# Reshaping a nanobody against an acyl carrier protein

The starting design was a nanobody (VHH) modelled against an acyl carrier protein family member from an unclassified Burkholderia. All structures and effects on binding described here were computed, not measured, and may be mistaken.

Target sequence: MENGIAEKNAFVAKVIGILEHIMAHKELDIHIEPDTPLFDSRILDSVTFVEFITALEVELDVSVPDQKMSTQFFATPAHIGEHFGN

Starting nanobody: QVQLVESGGGLVQAGGSLRLSCTASGRTISTAMMAWFRQAPGKERDRVSAINSDGSATWYHDSVKGRFTISRDNAKNTVYLQMNSLKPEDTAVYYCAAMDFDLDDSGGFYHYWGQGTQVTVSS

In silico complex, binder last:
Amino acid sequence: MENGIAEKNAFVAKVIGILEHIMAHKELDIHIEPDTPLFDSRILDSVTFVEFITALEVELDVSVPDQKMSTQFFATPAHIGEHFGN
Amino acid sequence: QVQLVESGGGLVQAGGSLRLSCTASGRTISTAMMAWFRQAPGKERDRVSAINSDGSATWYHDSVKGRFTISRDNAKNTVYLQMNSLKPEDTAVYYCAAMDFDLDDSGGFYHYWGQGTQVTVSS
């Protein structure tokens, strides 16, 4: 239980790091929390989503099935951790 | 309303190449993420490749990396999939899809779909 929670928190932190790195390349230094609404805040959009998915798969060894390609699975870093975390 | 029309499919020998095109009408796709999907008989539909709205980032399924290339020409409202070194397992109906991130749709990311174009790779 505790190892699983620590691993999920570490996974969510890595997700946040990827997002902040992408935002820094777009000249936005923003702080992202596990509950930050990624689409409403325009952190994820038509420019950044492909870059993010690529990074998620390459850096975190995550496979995103078609059935999970929807905003509800990517709404916040915490949601991403819930649905794609180890 | 966006209408997507795929073309360029057909029958090709293994090792061959095809170039698929997907042209949009009704609305520009210059602000949309675009993707190619495929569905073989008896299989679930799989995402093959995706490209962001300005073309600066691409994604490929592992089964096609190094063989397929997605590109876009926003001035022509068109997305392409160059398929090289084709294999019989690439046989499928290929679909073009567009995602509009104007948002809060709990259904799926891909709001617009083409009718598909058949690709058949013979051994």

Residues are numbered sequentially along each chain, not by an antibody scheme. All three of the nanobody's binding loops, CDR1 to CDR3, met the target. Its Thr31, Asn52 and Ser53 hydrogen-bonded to the target loop carrying Ser46 and Val47, while its Met33, Phe101 and Phe109 gathered around target Phe49. Binder Trp59 hydrogen-bonded to target Glu57, and binder Asp102 formed a salt bridge with target Arg42.

Every swap was made in the nanobody. Each variant was built from, and compared with, the best design so far, called the baseline.

## 1. Asp105Gln and Tyr110Val

In CDR3, Asp105 had no lasting contact with the target, while Tyr110 rested against target Met69. The calculation disfavored the pair of swaps. No reliable binding arrangement emerged. The shorter valine may have fallen short of the methionine, but its effect could not be separated from that of Gln105.

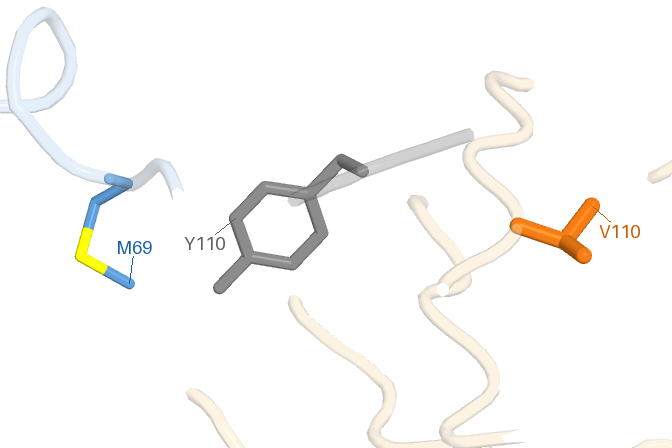
Tyr110Val is overlaid on the earlier design's pose, with the old side chain gray, the new one orange and target Met69 blue. These views use one predicted model apiece and draw its polar contacts as dashes; the description keeps to bonds found in a majority of the models.

## 2. Asp54Leu

Asp54, in CDR2, only grazed target Val47. With leucine there, the modelled interface improved, and this variant became the baseline. Leu54 settled against the valine, probably because a branched hydrocarbon can cover a nonpolar surface without the cost of stripping water from a carboxylate.

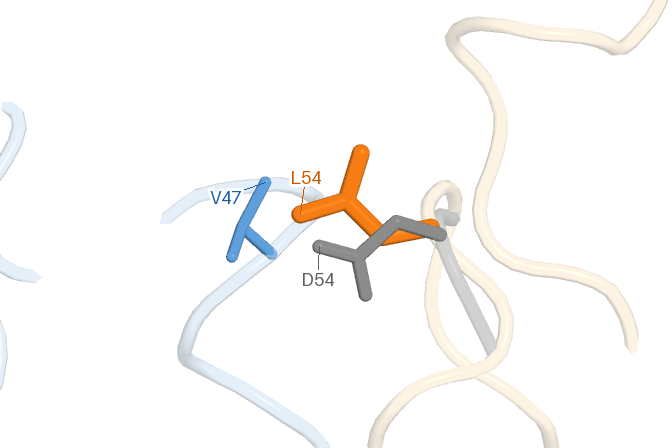
Asp54Leu is shown beside target Val47.

## 3. Ile51Tyr

Ile51 of CDR2 had only marginal contact with target Val50. Swapping it for tyrosine brought a large predicted loss. The variant could not be placed with confidence. The isoleucine may mainly support the nanobody's own structure, in a space unsuited to a bulky ring.

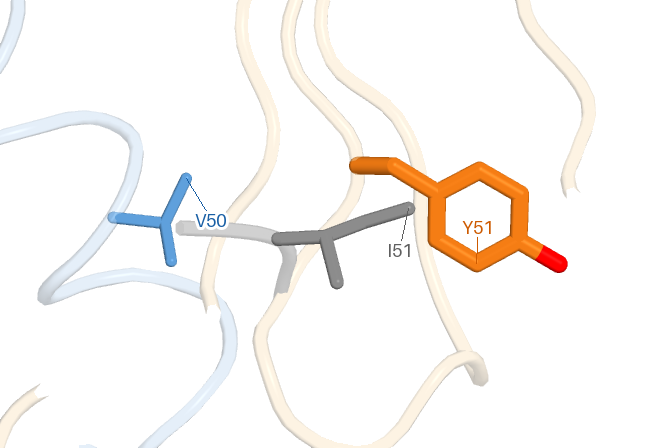
Ile51Tyr is shown with target Val50.

## 4. Ala57His

The small CDR2 residue Ala57 lay against target Val50 and Glu51. The histidine variant ranked worse. Its position on the target was uncertain, so no contacts were available to explain the result.

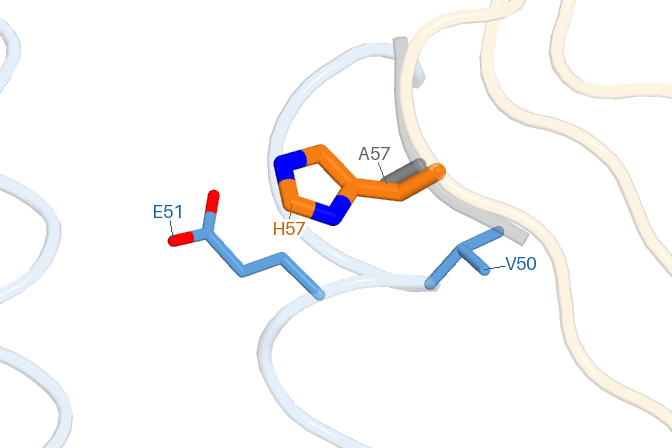
Ala57His appears with target Val50 and Glu51.

## 5. Trp59Phe

In the baseline, Trp59 of CDR2 leaned on target Thr54 and Glu57 and hydrogen-bonded to the latter. Phenylalanine was disfavored by the calculation. There was no dependable model of the complex, but phenylalanine is smaller and lacks the indole NH, so a lost hydrogen bond and reduced coverage were plausible causes.

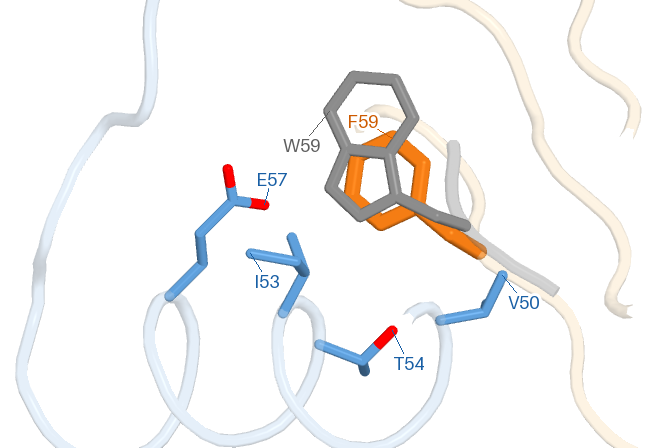
Trp59Phe is drawn with target Val50, Ile53, Thr54 and Glu57.

## 6. Asn52Gly and Tyr110Ala

Asn52 in CDR2 hydrogen-bonded to the backbone of target Val47 and sat against both that residue and target Val50. Tyr110 by now only brushed target Met69. Trimming both side chains gave a variant that ranked far worse, with no clear placement on the target. Loss of the asparagine's amide was a likely contributor, although neither swap was tested alone.

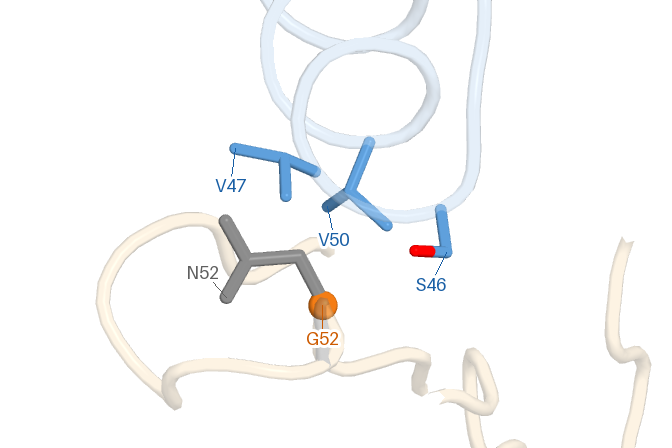
Asn52Gly is overlaid on the earlier design's pose near target Ser46, Val47 and Val50.

## 7. Asn52Asp and Ala57Gly

These CDR2 swaps put a charge where Asn52 met the backbone of target Val47 and removed the methyl group lying against target Val50 and Glu51. The predicted loss was large, and the binding geometry was unresolved. Aspartate, like glycine, lacks asparagine's side-chain hydrogen-bond donor, which suggested that the amide mattered. Gly57 could also have loosened the loop.

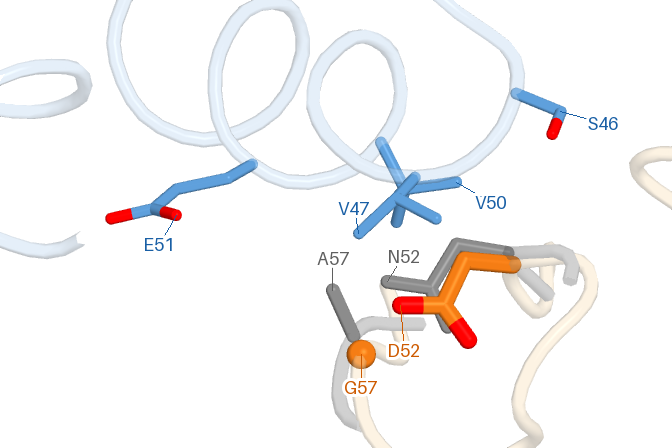
Asn52Asp and Ala57Gly are shown with target Ser46, Val47, Val50 and Glu51.

## 8. Tyr110Phe

This swap removed the hydroxyl from Tyr110, which lay at the edge of contact with target Met69. The ranking was essentially unchanged, and the baseline was kept. Phe110 made the same glancing contact, implying that the hydroxyl contributed little.

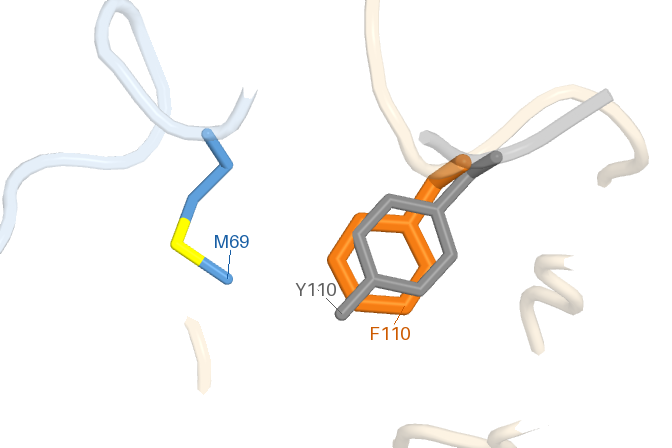
Tyr110Phe appears beside target Met69.

## 9. Ser53Met and Phe101Glu

Ser53 in CDR2 hydrogen-bonded to target Ser46 through both backbone and side chain. Phe101 in CDR3 nestled among target Phe39, Asp45, Ser46 and Phe49. With both replaced, the modelled interface deteriorated.

Met53 kept the backbone bond and lay against target Ser46 and Val47, but Glu101 retained only a faint contact with that serine. Elsewhere, binder Arg47 gained a salt bridge to target Glu57, and binder Thr58 lost its backbone bond to target Thr54. The missing aromatic contacts, with no polar bonds in their place, may have outweighed the additions.

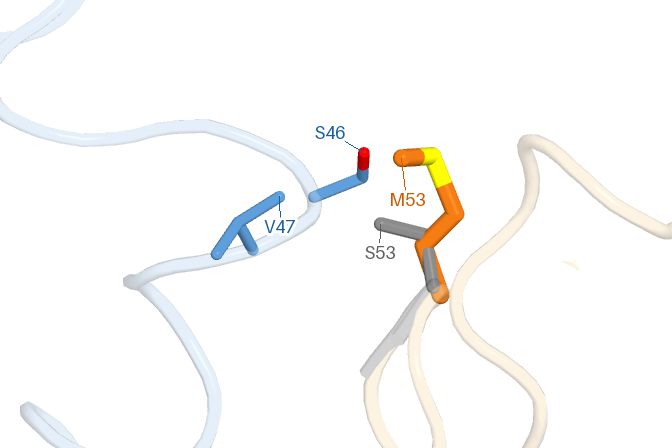
Ser53Met is shown with target Ser46 and Val47.

## 10. Phe101Asp

Here the only change was to the ring that met target Phe39, Asp45, Ser46 and Phe49. The variant ranked about level with the baseline and was not carried forward.

Asp101 formed a salt bridge with target Arg42 and hydrogen-bonded to the backbone and side chain of target Ser46, though it sat near the like charge of target Asp45. Binder Met33 also reached that serine, and a salt bridge to target Asp66 passed from binder Arg47 to binder Arg45. The new polar bonds apparently offset the repulsion and the lost packing.

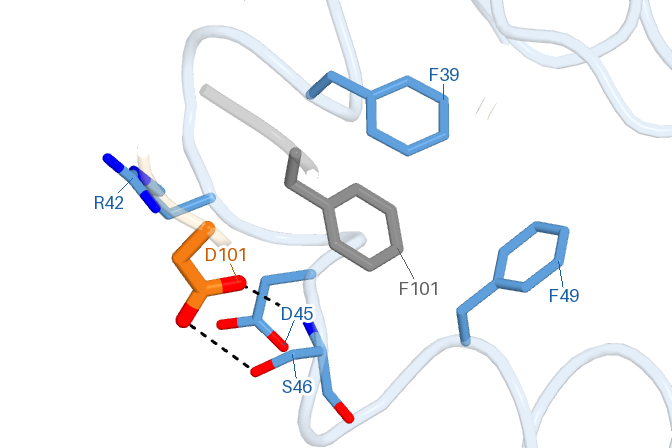
Phe101Asp is drawn among target Phe39, Arg42, Asp45, Ser46 and Phe49.

## 11. Ala32Tyr and Ala57His

Ala32 in CDR1 scarcely reached target Ser46, while Ala57 lay against target Val50 and Glu51. The calculation favored the combination, and both swaps entered the baseline.

The new residues kept much the same contacts as the alanines, and binder Thr58 lost its backbone bond to target Thr54, so the contacts did not explain the gain. Because Ala57His alone had ranked worse against the same baseline, adding Tyr32 made the difference. Whether it would have helped without His57 remained untested.

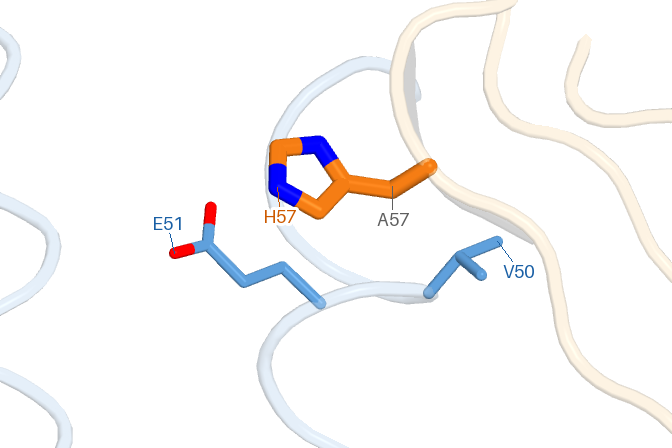
Ala57His is shown beside target Val50 and Glu51.

## 12. Phe101Asp with Tyr32 and His57 present

In the new baseline, Phe101 still contacted target Phe39, Asp45, Ser46 and Phe49. This time aspartate produced a predicted loss.

Asp101 again bonded to target Arg42 and Ser46 while lying near target Asp45. Binder Met33 gained contact with target Ser46, and binder Gly107 made a backbone bond with target Thr71. These contacts did not account for the different outcome, but the exchange of aromatic packing for polar bonds seemed to depend on the surrounding sequence.

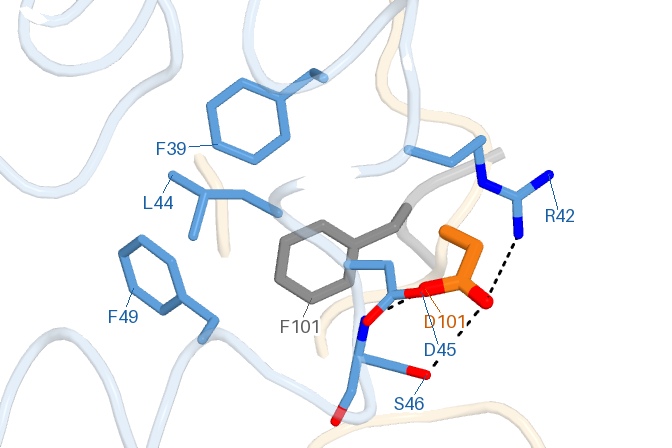
Phe101Asp appears with target Phe39, Arg42, Leu44, Asp45, Ser46 and Phe49.

## 13. Ser53Ala and Thr58His

Within CDR2, Ser53 was hydrogen-bonded to target Ser46, and Thr58 skimmed target Val50 and Thr54. The double swap ranked better and became the baseline.

Ala53 gave up the hydroxyl's bonds but kept its backbone bond and close fit to target Ser46, while His58 stayed peripheral. In CDR3, Asp105 now hydrogen-bonded to the backbone and side chain of target Thr71. Binder Phe109 lost contact with target Phe39 and Phe74, along with a backbone bond to target Met69. The gain may have come from this resettling of CDR3, and neither swap could be credited alone.

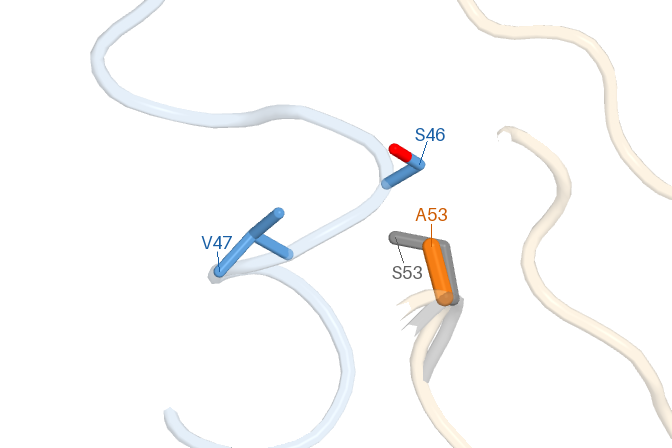
Ser53Ala is drawn with target Ser46 and Val47.

## 14. Thr31Asn and Phe101Tyr

Thr31 in CDR1 bonded through its backbone to target Ser46, and Phe101 sat against target Phe39, Asp45, Ser46 and Phe49. The calculation strongly disfavored this pair and gave no trustworthy arrangement of the complex. The added hydroxyl may have crowded the site around the ring, or Asn31 may have altered the shape of CDR1.

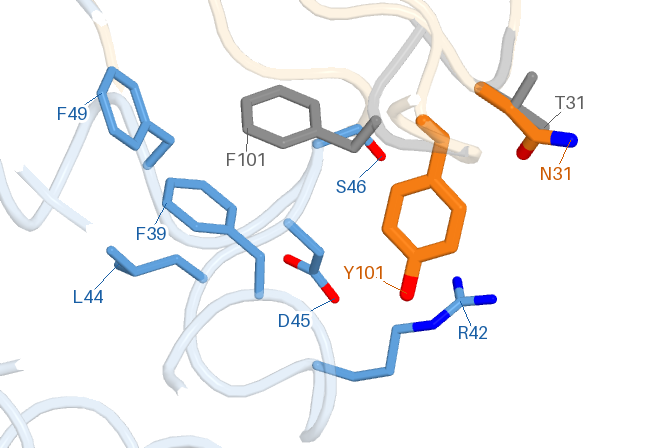
Phe101Tyr and Thr31Asn are overlaid on the earlier design's pose with target Phe39, Arg42, Leu44, Asp45, Ser46 and Phe49.

## 15. Phe109Met

Phe109 of CDR3 pressed against target Phe49, Met69 and Ser70. Methionine in its place ranked far worse.

Met109 nevertheless kept those partners and added target Thr71, while binder His57 gained a hydrogen bond to target Glu51. The contacts alone therefore did not explain the loss. A flat, rigid ring may fill this site better than a flexible chain, even when both are hydrophobic and touch the same residues.

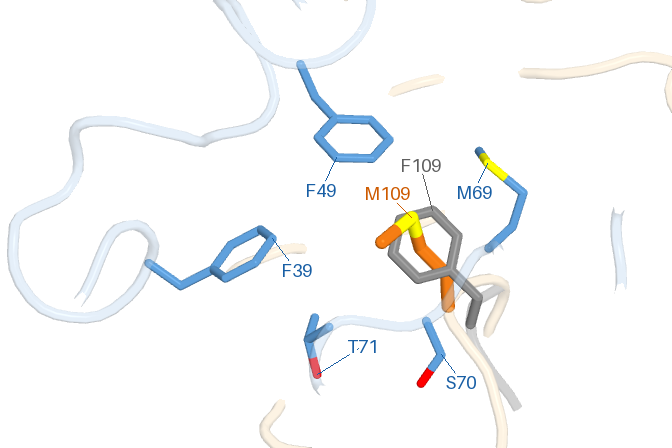
Phe109Met is shown among target Phe39, Phe49, Met69, Ser70 and Thr71.

## 16. Ala53Leu and Phe101Trp

Both swaps enlarged residues touching target Ser46: Ala53 shared a backbone bond with it, and Phe101 also met target Phe39, Asp45 and Phe49. A large predicted loss followed. How the variant sat was left uncertain. Crowding around the target loop was a reasonable explanation, though either swap could have been responsible.

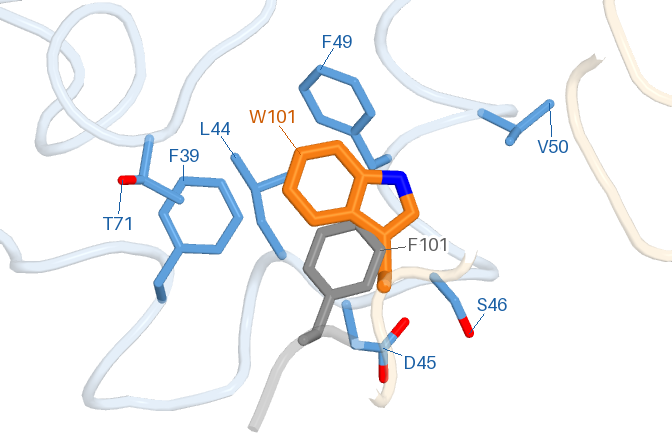
Phe101Trp appears with target Phe39, Leu44, Asp45, Ser46, Phe49, Val50 and Thr71.

## The resulting design

Variant 13 was the best overall, carrying Ala32Tyr, Ser53Ala, Asp54Leu, Ala57His and Thr58His. It ranked far better than the starting design, and its interface was predicted with moderate confidence.

Final nanobody: QVQLVESGGGLVQAGGSLRLSCTASGRTISTYMMAWFRQAPGKERDRVSAINALGSHHWYHDSVKGRFTISRDNAKNTVYLQMNSLKPEDTAVYYCAAMDFDLDDSGGFYHYWGQGTQVTVSS

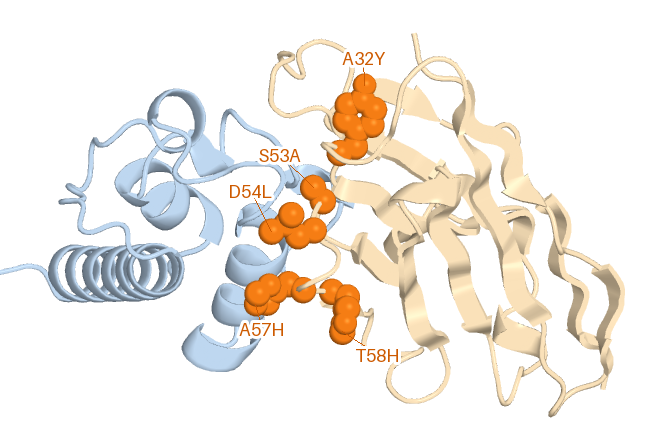
The final complex is shown with the target pale blue, the binder pale orange and the side chains that differ from the start as orange spheres.

## What this target wants from a binder

The predictions favor a binder that holds the target's Ser46 and Val47 through the backbones of binder positions 31 and 53 and the amide of Asn52. Alanine suffices at position 53. At position 54, a nonpolar leucine against target Val47 is preferred to aspartate, the only predicted gain from a lone swap. Tyr32 with His57, and Ala53 with His58, are supported as pairs.

Around target Phe49, the models favor keeping binder Phe109 and, in the later designs, Phe101, beside the unvaried Met33. They also prefer tryptophan to phenylalanine at binder position 59, opposite target Glu57. Further polar links join binder Asp102 to target Arg42, binder Asp105 to target Thr71, and binder Arg47 to target Asp66, although their separate worth was not tested.

The predictions argue most clearly against tyrosine at binder position 51 and methionine at 109, and also against His57 without Tyr32. Replacing Asn52 or enlarging Phe101 likewise appears unfavorable, though that evidence comes only from paired swaps.